Q: What is the target, and where does the binder sit?

A: It is an SMI1/KNR4 family protein from Polyangia, possibly a single domain of it. The site spans several strands, their neighboring loops and the side of a helix.

Q: The target sequence is: MAKNRIYAACEAMDDDFNFFRGGPPGAAAIAALEAELGRPLPPGHRELVAAAGCVAVVANDKVWPAPQAYEIRPRWQMIRGLELFGVAPSGHPLELAGKRAELVELTEDEDLIPLGKVIGVNRWLCADVDGDVQWWEQDEGAFVDGVVEAVEEFLDQLAKDKQKIKKEGVQRS

The starting design, a 68-residue minibinder, is: SEEEAIELVKAVLEQFDELFRSGGTTEEALEVFNKGVKRLKELVSPSVASRYKDQLTIRLFNNGLLRR

How are the candidates judged?

A: Each is compared with the parent, the best design so far. Structures and binding outcomes alike are computed predictions, not measurements.

Q: Start with R51Q+L66K. Binder R51 grazes target A69, and L66, in the tail, rests against target F20. In which direction is binding predicted to move?

A: Sharply downward. Q51 brushes target N122, K66 has no lasting partner, and binder Q55 loses its hydrogen bond to the backbone of target P67. Lysine is probably a poor substitute for leucine beside an aromatic ring, though either mutation could be responsible.

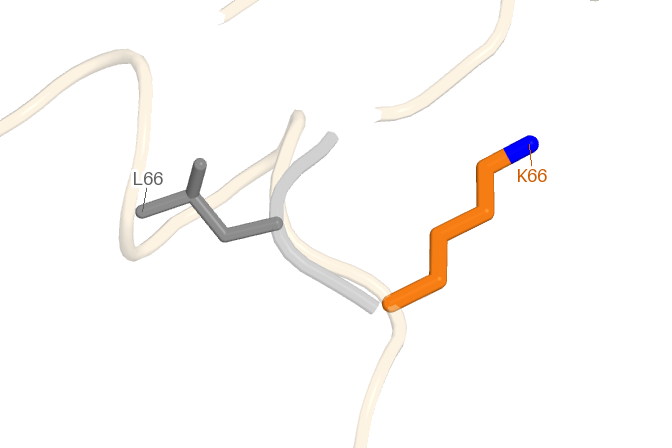
L66K, with the old binder laid onto the new pose, the old side chain gray and the new orange; target residues, blue in these close-ups, are too distant to draw. Each close-up shows one of several predicted models, with close polar atoms joined by dashes; the text goes by what most predictions agree on, which may be fewer bonds.

Q: Binder S50 hydrogen-bonds to target N122, while R68 has no regular contact. Would S50A+R68Q be expected to help or hurt?

A: Hurt. A50 only skims target E102 and N122, Q68 finds no partner, and binder Q55 again loses its bond. Removing serine's hydroxyl may account for the drop, but that mutation is not isolated.

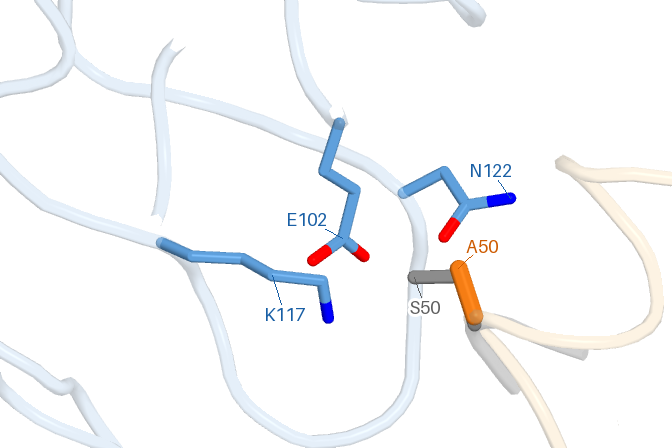
S50A with target E102, K117 and N122.

Q: Binder E28 is away from the interface, and Y52 lies against target A69. Is E28Q+Y52F neutral for predicted binding?

A: No, it's beneficial, and this becomes the parent. Q28 stays uninvolved and F52 keeps the A69 contact, while binder P46 reaches target E105 and binder F61 reaches target E83. A ring without a hydroxyl may suit alanine's nonpolar surface, but the two mutations share the credit.

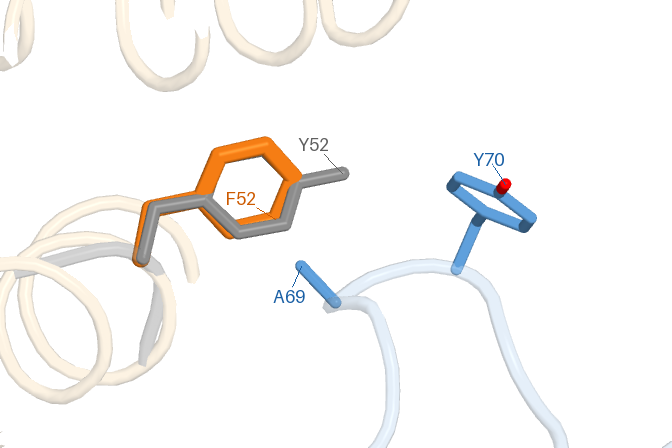
Y52F with target A69 and Y70.

Q: Binder L30 just reaches target G91, H92 and P93, and Q55 leans on target Q68 and A69. Does L30M+Q55F make the modelled binder stickier?

A: No, less sticky. M30 settles against target H92 and F55 adds target P67, but the contacts that binder P46 and F61 just gained disappear. The new side chains may nudge the binder out of position.

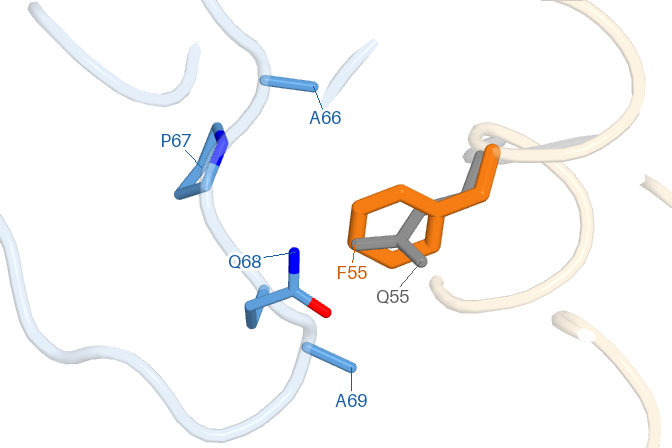
Q55F with target A66, P67, Q68 and A69.

Q: Binder R51 grazes target A69 and N122, and F61, on the third helix, covers target F20, A56, V58, E83 and L94. Is the predicted effect of R51L+F61I enhancing, neutral or detrimental?

A: Enhancing, so both carry forward. L51 nestles against target V121 and N122, while I61 retains just F20 and V58. Binder S47 takes over from S50 in side-chain bonding to target N122, and binder L66 reaches target H92. Leucine plausibly suits the valine better than a charged arginine does, though neither mutation is tested alone.

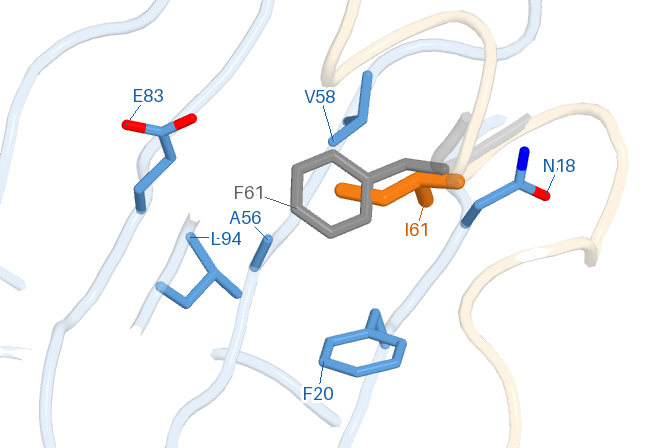
F61I with target N18, F20, A56, V58, E83 and L94.

Q: Binder I61 now sits on target F20 and V58. Which way does I61K push predicted binding?

A: Steeply downward. The binder can no longer be placed reliably, so new contacts cannot be read. The likely cause is the cost of burying a charge in a hydrophobic patch.

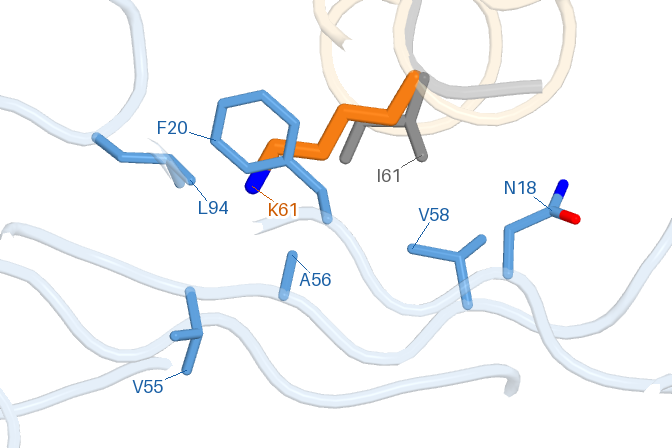
I61K laid onto the earlier design's pose, with target N18, F20, V55, A56, V58 and L94.

Q: Binder R59 has no consistent partner, while N62 hydrogen-bonds to target N18, D61 and the backbone of A59. Does R59L+N62D help or hurt in the prediction?

A: It hurts. L59 stays out of contact. D62 keeps only the N18 bond and puts a negative charge near target D61, and binder I61 slips off target V58. Aspartate lacks asparagine's hydrogen-bond donor, which, with the repulsion, probably outweighs a new salt bridge from binder K41 to target E105. R59L may contribute too.

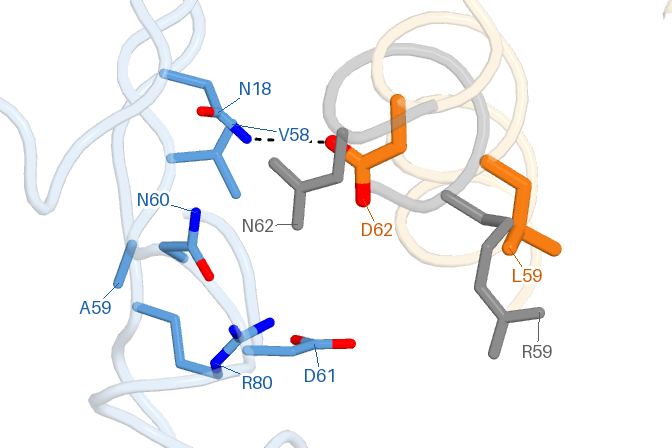
N62D and R59L with target N18, V58, A59, N60, D61 and R80.

Q: Binder I58 presses against target V58 and I119. Is I58S a neutral change for computed binding?

A: No, it's beneficial, and joins the parent. S58 hardly reaches either residue, while binder P46 gains target L106. The contacts don't readily explain the gain; perhaps a smaller side chain lets the helix seat better.

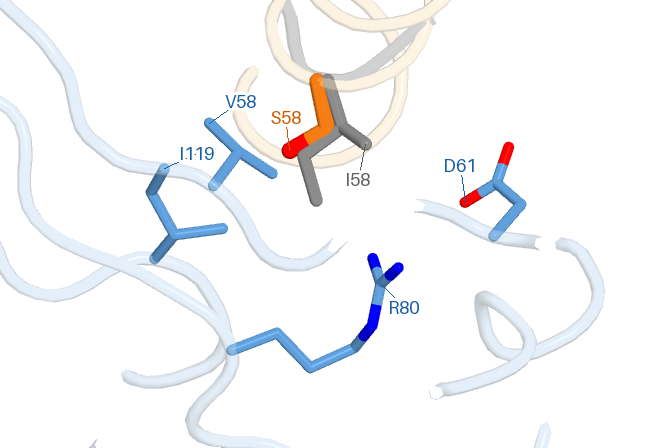
I58S with target V58, D61, R80 and I119.

Q: Binder L8, in the first helix, doesn't engage the target. Is L8V predicted to make it stickier?

A: No, about equally sticky, so the parent stands. V8 is just as uninvolved.

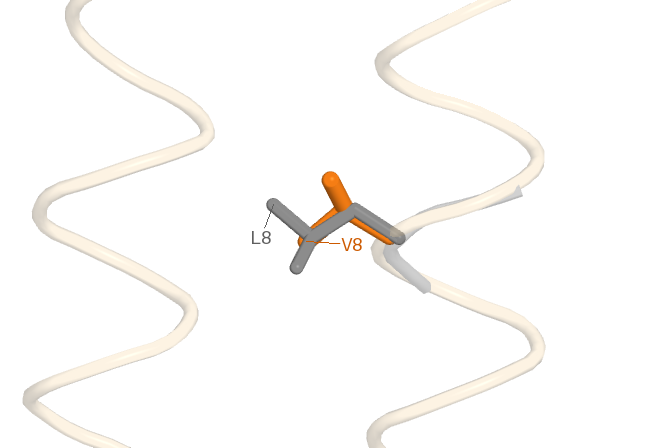
L8V, with no target residue near enough to draw.

Q: Binder L19 is off the interface, and the terminal R68 lies along target G22 and G23. How would you classify the predicted effect of L19M+R68N?

A: Neutral, and not kept. M19 remains out of contact, and N68 touches target G22 and hydrogen-bonds to its backbone. Binder R59 also forms a salt bridge with target D61, without net benefit.

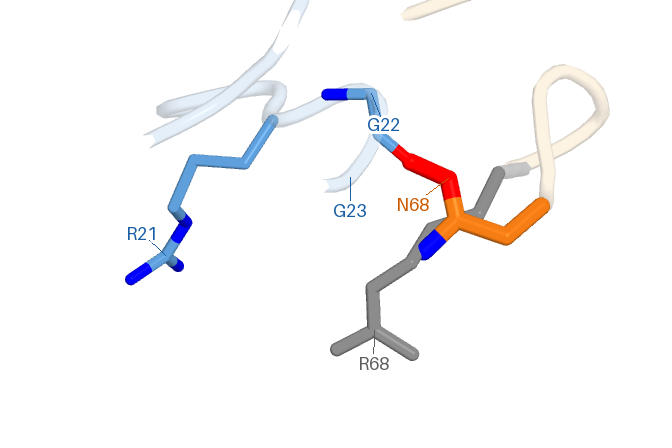
R68N with target R21, G22 and G23.

Q: Binder F33 rests on target P93, and I61 on target F20 and V58. Where does F33Y+I61F send predicted binding?

A: Nowhere; it stays put, as does the parent. Y33 keeps P93, and F61 recovers target A56, E83 and L94. However, binder N62 loses its bond to target D61, and other contacts shift. The patch seems to accept either hydrophobic shape, which cautions against crediting F61I for the earlier gain.

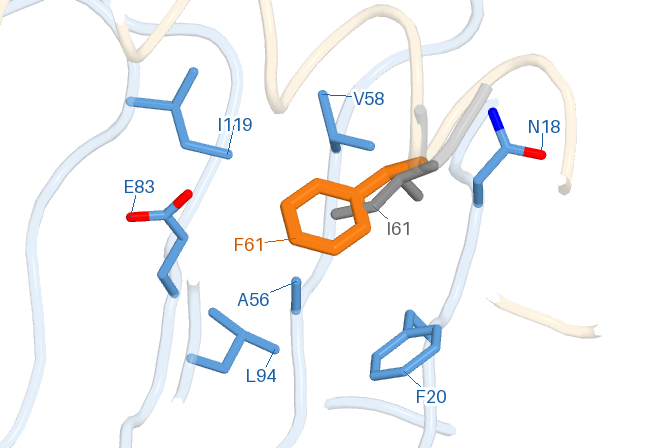
I61F with target N18, F20, A56, V58, E83, L94 and I119.

Q: Binder Q55 now only skims target P67, Q68 and A69, and I61 still meets target F20 and V58. Should Q55G+I61V help or hurt the modelled interaction?

A: Neither, really, and it is set aside. G55 loses touch with the target, while V61 holds both partners. Glutamine appears dispensable here, and valine seems hydrophobic enough for the patch.

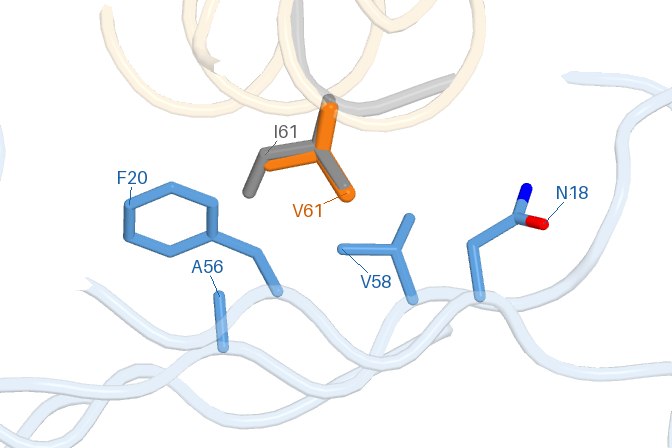
I61V with target N18, F20, A56 and V58.

Q: Binder S47 bonds to target N122 through both backbone and side chain, and R68 lies along target G22 and G23. Is S47A+R68N predicted to be neutral?

A: Yes, neutral, with no change of parent. A47 preserves the backbone bond, and N68 again bonds to the backbone of G22. The serine hydroxyl looks optional.

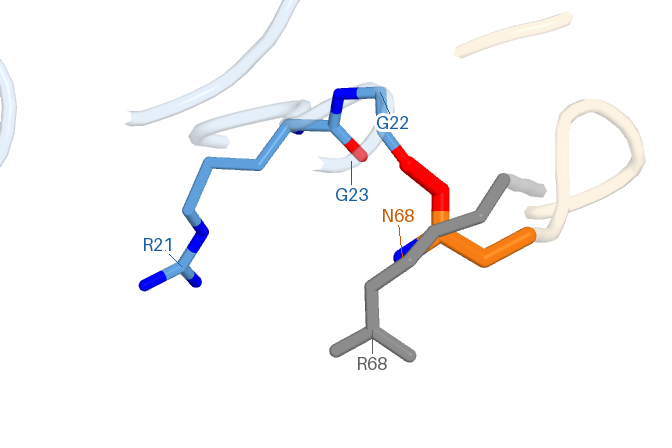
R68N with target R21, G22 and G23.

Q: Binder E2 has no target partner, and R68 has those same glycines. Does E2L+R68Y make for a stickier binder in the model?

A: No, about the same, so the parent stays. L2 contacts nothing on the target, and Y68 touches only G22. Glycines offer no side chain to match, which may explain the tolerance.

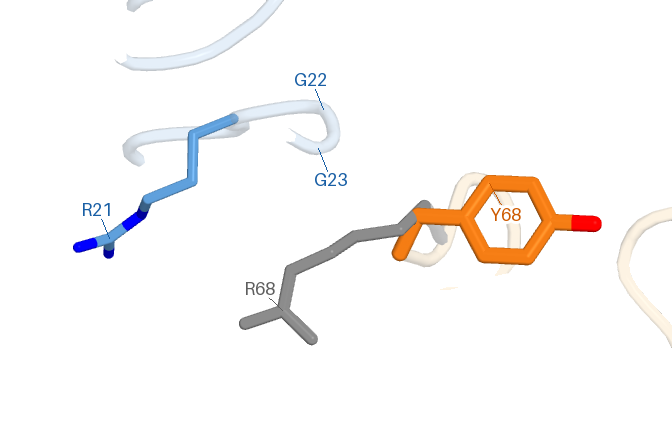
R68Y with target R21, G22 and G23.

Q: Binder S50 now hydrogen-bonds to target E102, and N62 to target N18, D61 and the backbone of A59. Is S50H+N62W enhancing, neutral or detrimental for predicted affinity?

A: Strongly detrimental. H50 lies against target E102, L106 and W124. W62 spreads over target F17, N18, V58, A59 and N60, bonding to the backbone of V58 and A59. Yet the hydrogen bonds to E102, N18 and D61 vanish, and binder P46 leaves target L106. Bulky rings probably fit these polar spots poorly, though either could dominate the loss.

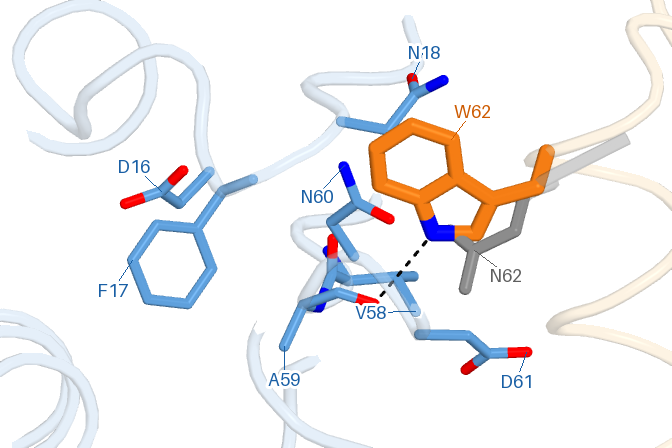
N62W with target D16, F17, N18, V58, A59, N60 and D61.

Q: Binder D54, near the like-charged target E83, forms a salt bridge with target K117, touches I119 and bonds to the backbone of G120. In which direction does D54E move predicted binding?

A: Downward. E54 still touches K117 and stays near E83, but its salt bridge switches to target K99, and the I119 and G120 contacts go. With the charge unchanged, the extra methylene likely overshoots the spot that aspartate fits.

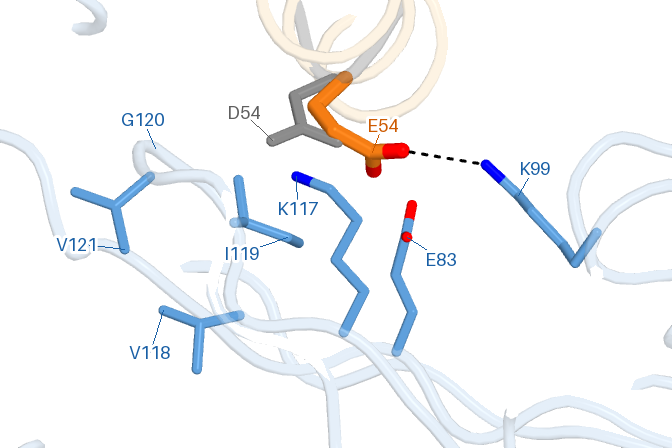
D54E with target E83, K99, K117, V118, I119, G120 and V121.

Q: Binder G24 is in a loop clear of the target, and S47 has its backbone and side-chain bonds to target N122. Is G24A+S47A expected to help or hurt?

A: Neither, and the parent is retained. A24 stays clear and A47 keeps the backbone bond, again suggesting the hydroxyl adds little.

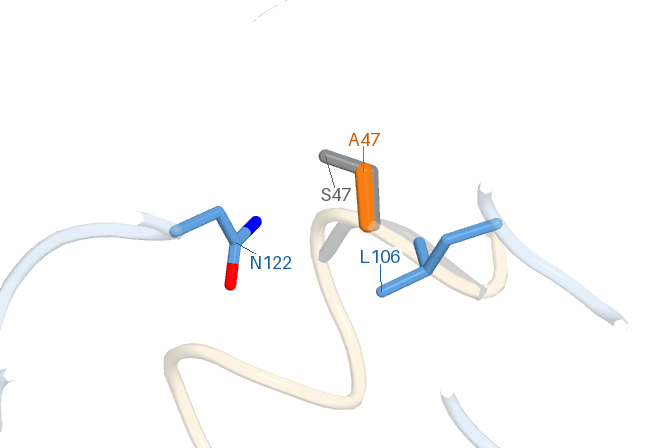
S47A with target L106 and N122.

Q: Binder E2 is away from the site, and L51 rests against target V121 and N122. Is E2S+L51Y neutral for computed binding?

A: Yes, so it is not adopted. S2 makes no contact, Y51 moves over to target M78, and binder Q55 regains its bond to the backbone of target P67. One nonpolar contact apparently substitutes for another.

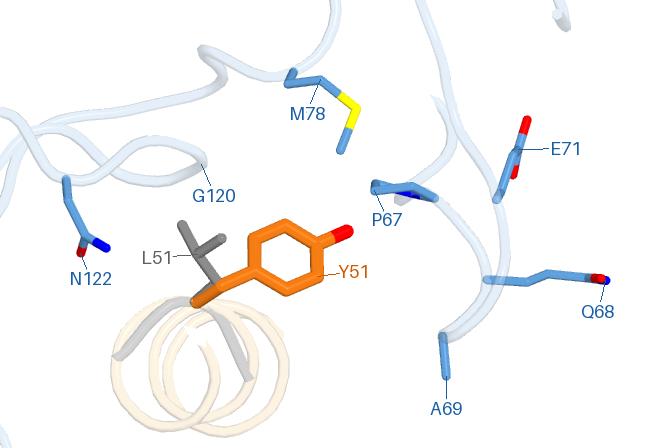
L51Y with target P67, Q68, A69, E71, M78, G120 and N122.

Q: Which design comes out best overall?

A: The one carrying E28Q+R51L+Y52F+I58S+F61I. It has a confidently modelled interface and is predicted to bind far better than the start.

Its sequence is: SEEEAIELVKAVLEQFDELFRSGGTTEQALEVFNKGVKRLKELVSPSVASLFKDQLTSRLINNGLLRR

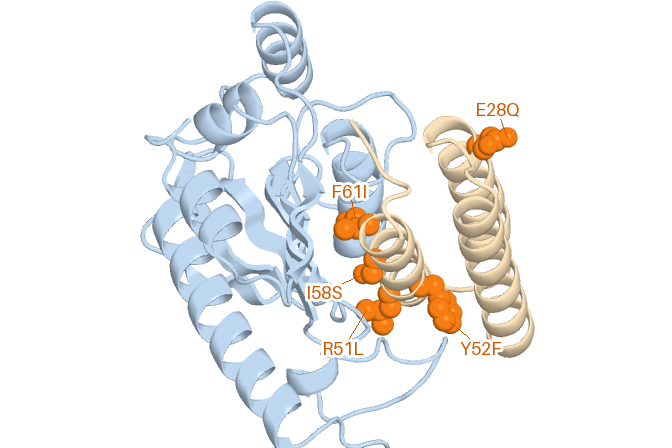
The whole final complex, target pale blue and binder pale orange, with side chains that differ from the start as orange spheres.

Q: What does this target want from a binder?

A: The predictions favor an interface carried mainly by the binder's third helix. Position 61 needs a hydrophobic side chain against target F20 and V58: isoleucine, valine or phenylalanine. Position 54 prefers aspartate, reaching target K117 and the G120 backbone, and position 58 does better with serine than isoleucine.

Paired mutations give less certain support to asparagine at binder 62 for target N18, A59 and D61, serine at 50 for target E102, phenylalanine at 52 for target A69, leucine or tyrosine at 51, and leucine at 66 beside target F20. Binder 47 seems to need only its backbone bond to target N122, and the tail's end is permissive.

The predictions argue against lysine at binder 61 and glutamate at 54, and probably against lysine at 66, aspartate at 62, bulky rings at 50 or 62, and L30M combined with Q55F. Matching size and polarity appears to matter more than adding contact.